Client: The target is a non-catalytic module family EXPN protein from Agaricomycetes.

Target sequence: MRLLVQLFALATLFTMTAAQNHTGTLFTFDPGLGACGFTNTSDQSVASVSQTFFSAFPGATENPNDNPICTHTLTITFHNTSVTAQIVDVCPGCPDFNVGLSPSAFTKFAPISQGIVNNVTWVVN

Starting minibinder: SKLIKMLKEFLKLLIKLLKKSKEEDFTKKDIFDGIEEMNDFVKNKDFSIQNKYILQQIIQGVIYKLLMEHDANQ

A model of the two together, with the target as the first chain:
Amino acid sequence: MRLLVQLFALATLFTMTAAQNHTGTLFTFDPGLGACGFTNTSDQSVASVSQTFFSAFPGATENPNDNPICTHTLTITFHNTSVTAQIVDVCPGCPDFNVGLSPSAFTKFAPISQGIVNNVTWVVN
Amino acid sequence: SKLIKMLKEFLKLLIKLLKKSKEEDFTKKDIFDGIEEMNDFVKNKDFSIQNKYILQQIIQGVIYKLLMEHDANQ
Repeated sequence: MRLLVQLFALATLFTMTAAQNHTGTLFTFDPGLGACGFTNTSDQSVASVSQTFFSAFPGATENPNDNPICTHTLTITFHNTSVTAQIVDVCPGCPDFNVGLSPSAFTKFAPISQGIVNNVTWVVN
Repeated sequence: SKLIKMLKEFLKLLIKLLKKSKEEDFTKKDIFDGIEEMNDFVKNKDFSIQNKYILQQIIQGVIYKLLMEHDANQ
């Protein structure tokens, strides 16, 4: 009995600590007034997520400014490069796991003239 | 009204970019140039805070769509 309870507790802790990686296309966007009610600039490291992802975030309300996701960052990884950005906005029409970055953050992965990076992975922190 | 005139001007910028996007020599630079023009228009015009947000959402959707379509046609 003690061994089964210990195995169950370890499995529960393991599943609770597993990171949720998303895979999608990274694009660049010019920030401004966003869904979270902040006004951001291209020099700030900020991100947008899909409407579906934003609205499904635990604790989301009808007022987008009050969405708990607005206090979170996300980290995007492509090859051996990672960038962290504050979640500030929604990308209308984006597929669930596509993600936008301000120019200052996007340029860590590619020149602005490229505009897109396919097959990035990311996690909400 | 003043709002309607400003919205018609914004729409002209959007339509200009969308028409250009159908040309054979359309480039990613054309996308970013058109987006910058629309962002500058929204920033510099006397829109309400709510109307600025709506227009910025449209601009973000446009940049996403045009970038994805351009990459798909490469």

Consultant: The structures and binding effects discussed here are all inferred by computation, not measured.

Client: Does the binder mutation I63→K strengthen or weaken the predicted complex?

Consultant: It strengthens it greatly. I63, in the binder's third helix, only grazes target T28, whereas lysine forms a salt bridge with target D30, the likely source of the gain. Binder Q60 also shifts toward D30, giving up target F29 and S48. This design becomes the current lead.

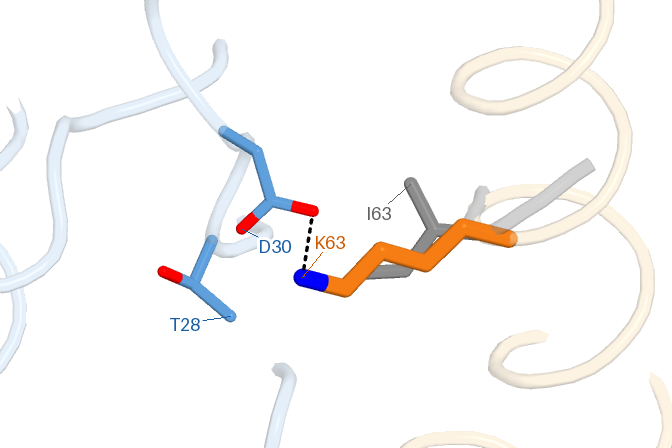
I63→K beside target T28 and D30, with the old side chain gray, the new one orange and target residues blue. Only one of the repeated predictions is pictured each time, with dashes for its possible hydrogen bonds; the discussion ignores those that don't recur across predictions.

Client: Would ordering Y53→F with Q60→T give me a better binder than I have now?

Consultant: Yes, a plainly better one, by prediction. Both sit in the third helix. F53 rests on target L33, G34 and A35 just as tyrosine does, suggesting the hydroxyl is dispensable. T60 trades glutamine's hydrogen bonds to target D30 for packing against target F27 and P92. Neither mutation can be credited alone, and both enter the current lead.

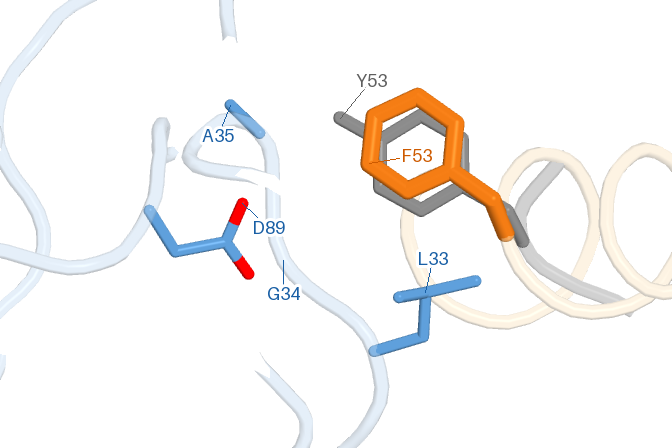
Y53→F with target L33, G34, A35 and D89.

Client: Would you expect Y64→F to loosen the binder's hold?

Consultant: Yes, the predicted hold is much looser. Y64, in the third helix, lies against target F27, C91, G93, C94 and P95 and hydrogen-bonds to target N98. Phenylalanine keeps most of that packing but cannot make the bond, so this hydroxyl seems important. Binder Q57 also loses its bond to the backbone of target V90.

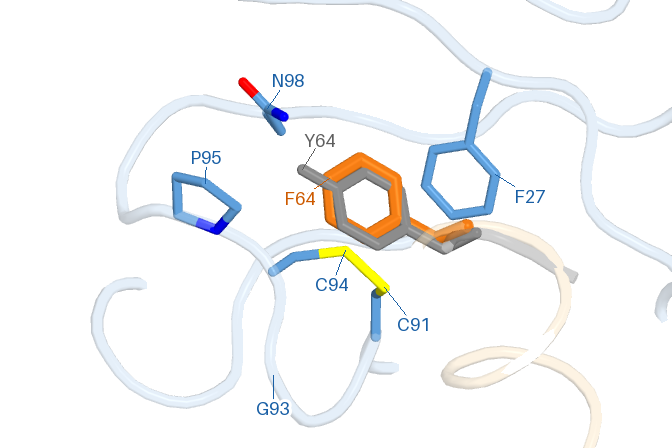
Y64→F with target F27, C91, G93, C94, P95 and N98.

Client: Could you check whether L67→M gives the target a stronger partner than the current lead?

Consultant: No, a far weaker one is predicted. Both side chains pack from the third helix onto target G115 and I116, though binder F32 loses touch with G115. Branched leucine may fit better than flexible methionine, but the contacts hardly explain so large a drop.

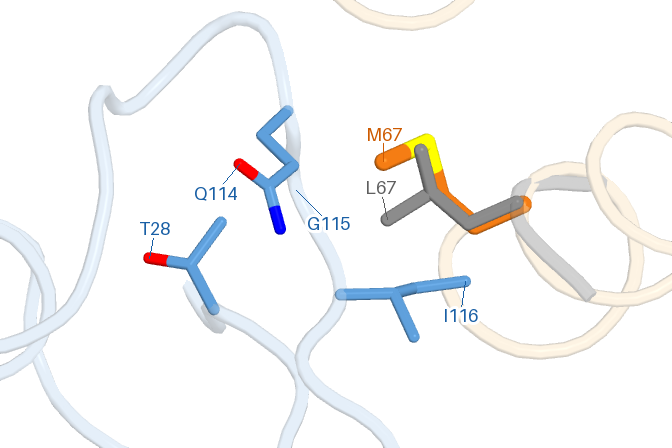
L67→M with target T28, Q114, G115 and I116.

Client: What does Q57→K do to the predicted affinity?

Consultant: Nothing meaningful. Q57, in the third helix, hydrogen-bonds to target D89 and the V90 backbone. Lysine instead makes a salt bridge with D89 and a bond to the target's L33 backbone, still touching P92. The exchange appears even, and the current lead keeps Q57.

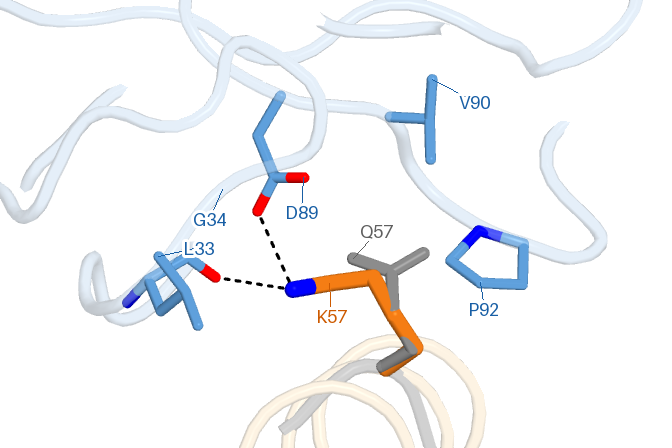
Q57→K with target L33, G34, D89, V90 and P92.

Client: Can you tell me whether K28→R damages the interface?

Consultant: Yes, predicted binding suffers badly. K28, in the binder's second helix, lies against target Q114 and hydrogen-bonds to its backbone. Arginine does the same and keeps the positive charge, so the contacts leave this loss unexplained.

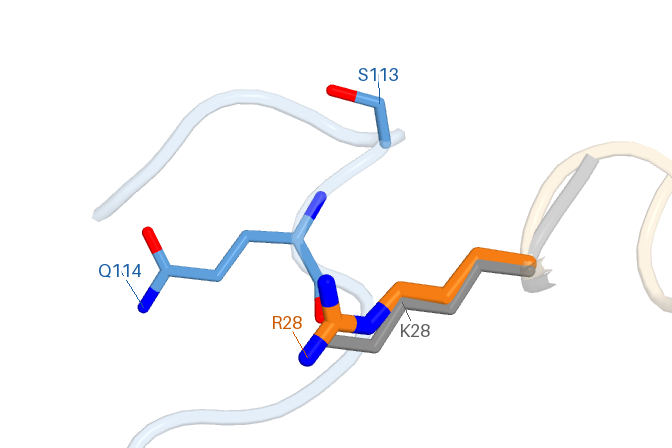
K28→R with target S113 and Q114.

Client: Does K28→D strengthen or weaken the complex?

Consultant: It weakens the predicted complex severely, and no reliable binding arrangement emerges. Aspartate is short and cannot donate lysine's hydrogen bond to the target's Q114 backbone. That may contribute, though arginine keeps the bond and also fares poorly, suggesting a preference for lysine itself.

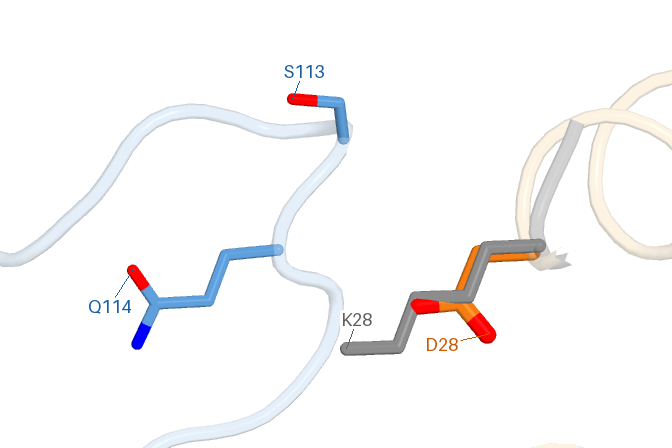
K28→D, overlaid on the earlier design's pose, with target S113 and Q114.

Client: Would ordering Y64→T get me a better binder?

Consultant: No, a much worse one is predicted, with no dependable placement on the target. Threonine has a hydroxyl, but is probably too short to reach target N98 or to cover F27 and the C91 to P95 loop as the ring does.

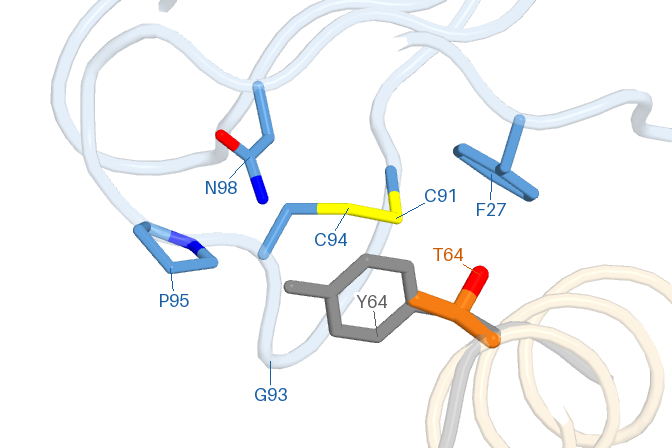
Y64→T, overlaid on the earlier design's pose, with target F27, C91, G93, C94, P95 and N98.

Client: Would you expect I35→V to loosen the hold?

Consultant: No, the predicted hold is essentially unchanged. I35, in the second helix, only brushes target D30, as does valine. The extra carbon seems to contribute little, and the current lead retains I35.

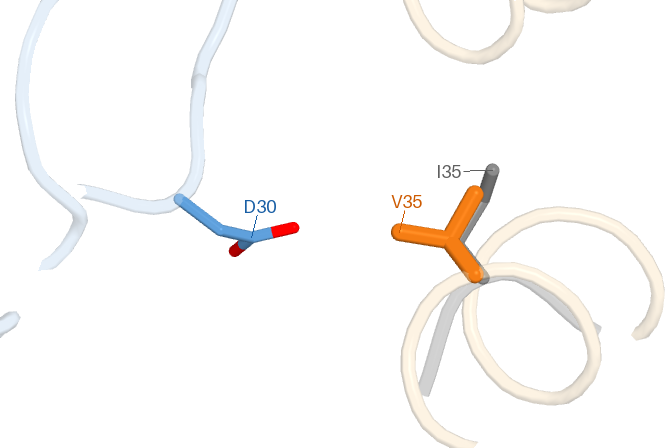
I35→V beside target D30.

Client: Could you check whether D71→Y makes a stronger partner than the current lead?

Consultant: No, the prediction is a far weaker one, whose position on the target is uncertain. D71, late in the third helix, rests against target I116. A bulky ring may not fit there, or the carboxylate may matter.

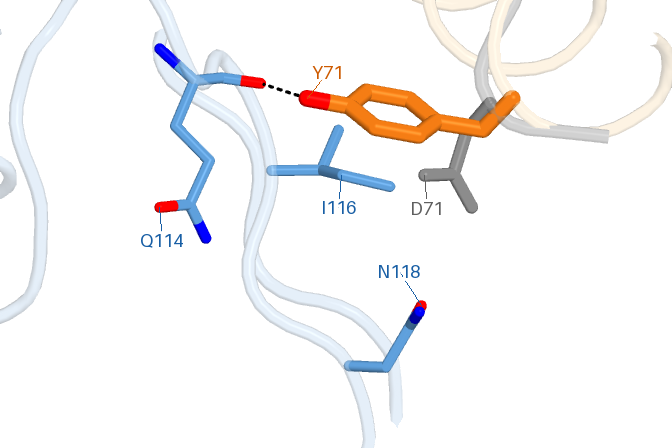
D71→Y with target Q114, I116 and N118.

Client: What does I35→L do to affinity?

Consultant: It lowers predicted affinity sharply, leaving no trustworthy model of the complex. Isoleucine's slight contact with target D30 doesn't explain that. Both isoleucine and the tolerated valine branch right beside the backbone, while leucine branches farther out, so shape may matter here.

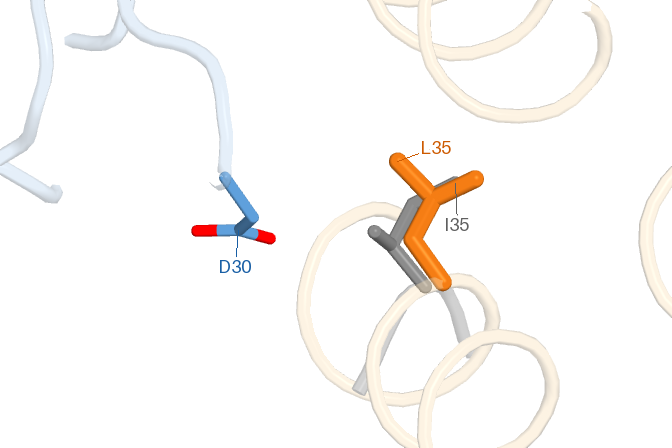
I35→L beside target D30.

Client: Can you tell me whether Q56→F damages the interface?

Consultant: Yes, binding is predicted to suffer heavily, and the design finds no convincing bound position. Q56, in the third helix, hydrogen-bonds to the backbone of target L33. Phenylalanine cannot do that, and its ring may crowd the loop.

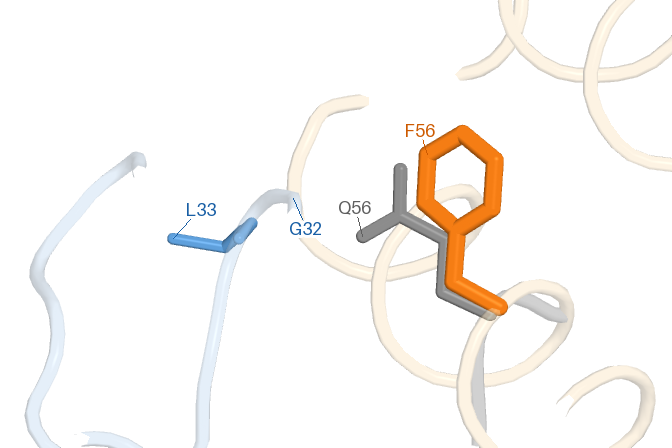
Q56→F, overlaid on the earlier design's pose, with target G32 and L33.

Client: Do G61→I and D71→M together strengthen or weaken the complex?

Consultant: They weaken it greatly in the prediction, with no reliable docking. In the third helix, G61 skims target P92 and D71 meets target I116. Isoleucine adds bulk where there may be little room, and methionine removes a charge, but either mutation could be responsible.

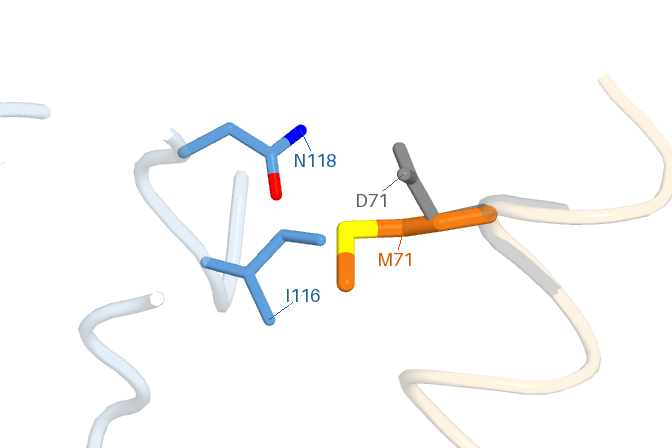
D71→M, overlaid on the earlier design's pose, with target I116 and N118.

Client: Would ordering F32→H give me a better binder?

Consultant: No, it is expected to be much worse. F32, in the second helix, spreads over target T28, I112, S113 and G115. Histidine touches only I112, adding a hydrogen bond to its backbone, while binder Q57 loses its bond to target V90. Broad nonpolar coverage seems worth more here than the new bond.

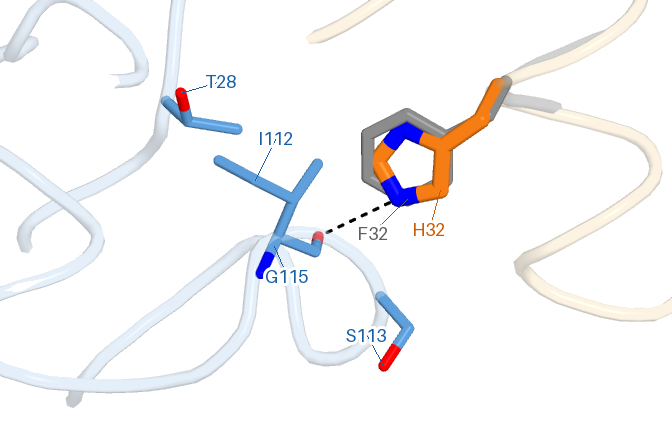
F32→H with target T28, I112, S113 and G115.

Client: Would you expect Y64→E to loosen the hold?

Consultant: Yes, the predicted hold loosens drastically, and the bound arrangement is unclear. Glutamate would replace the ring with a charge against target F27 and the largely nonpolar C91 to P95 loop. Taken with phenylalanine and threonine, this suggests the site needs both ring and hydroxyl.

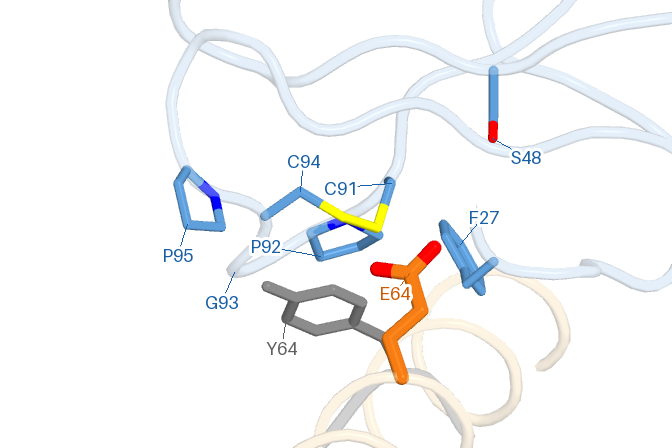
Y64→E, overlaid on the earlier design's pose, with target F27, S48, C91, P92, G93, C94 and P95.

Client: Could you check whether N39→D offers the target a stronger partner?

Consultant: No, a far weaker one is predicted, with no credible placement. N39, in the second helix, hydrogen-bonds to target D30. Aspartate is nearly the same shape, but swaps the donor amide for a negative charge that probably repels D30.

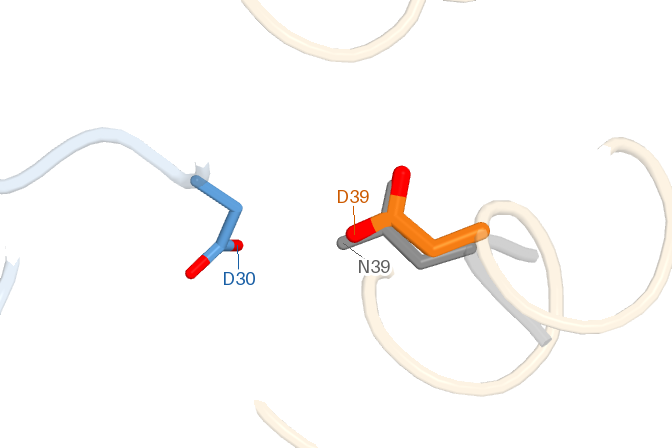
N39→D beside target D30.

Client: What does T60→H do to affinity?

Consultant: It plainly raises predicted affinity. Threonine touches only target F27 and P92. Histidine keeps both, adds packing on target F29, D89 and C91, and hydrogen-bonds to S48, D89 and the V90 backbone. Its polar ring seems to fill the site more fully, outweighing binder Q57's lost bond to D89 and binder F32's lost contact with G115. This becomes the current lead.

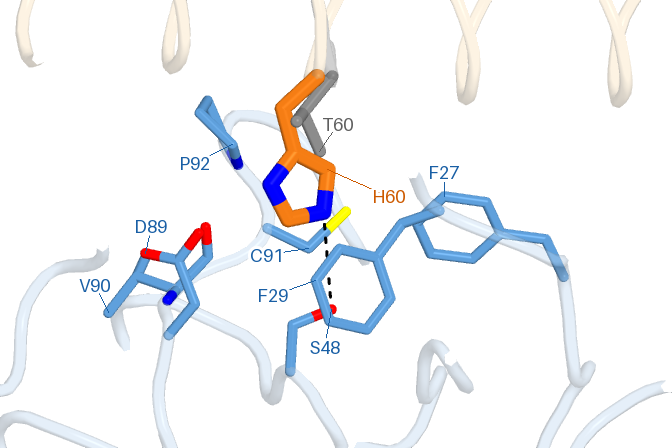
T60→H with target F27, F29, S48, D89, V90, C91 and P92.

Client: Which design is best overall?

Consultant: That one, carrying Y53→F, Q60→H and I63→K relative to the start. It is predicted to bind far better than the starting design, with a confidently modelled interface.

Final sequence: SKLIKMLKEFLKLLIKLLKKSKEEDFTKKDIFDGIEEMNDFVKNKDFSIQNKFILQQIIHGVKYKLLMEHDANQ

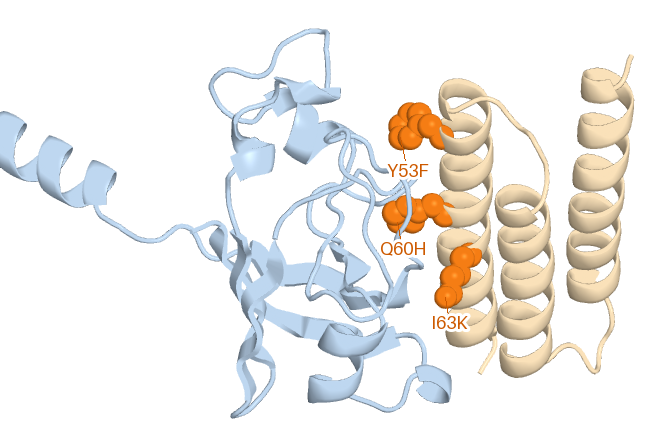
The whole final complex, target pale blue and binder pale orange, with side chains that differ from the start as orange spheres.

Client: So what does this target want from a binder?

Consultant: The predictions favor a third helix that combines packing with well-placed polar groups. Binder H60 supplies a ring that hydrogen-bonds to target S48, D89 and V90. Binder Y64 covers the target's C91 to P95 loop and bonds to N98. Target D30 favors a positive charge at binder 63 and a neutral donor at binder 39.

Around these, the predictions favor nonpolar packing from binder F32 near target I112, L67 on target G115 and I116, and an aromatic at 53 on target L33 to A35. Binder K28 and Q56 bond to the target's backbone and are best kept. Binder 57 accepts glutamine or lysine, and 35 accepts isoleucine or valine.

They disfavor acids at binder 28, 39 and 64, large aromatics at 56 and 71, histidine at 32, and isoleucine at 61 paired with methionine at 71. Even mild-looking mutations need caution, since K28→R, I35→L, Y64→F and L67→M each bring a large predicted loss.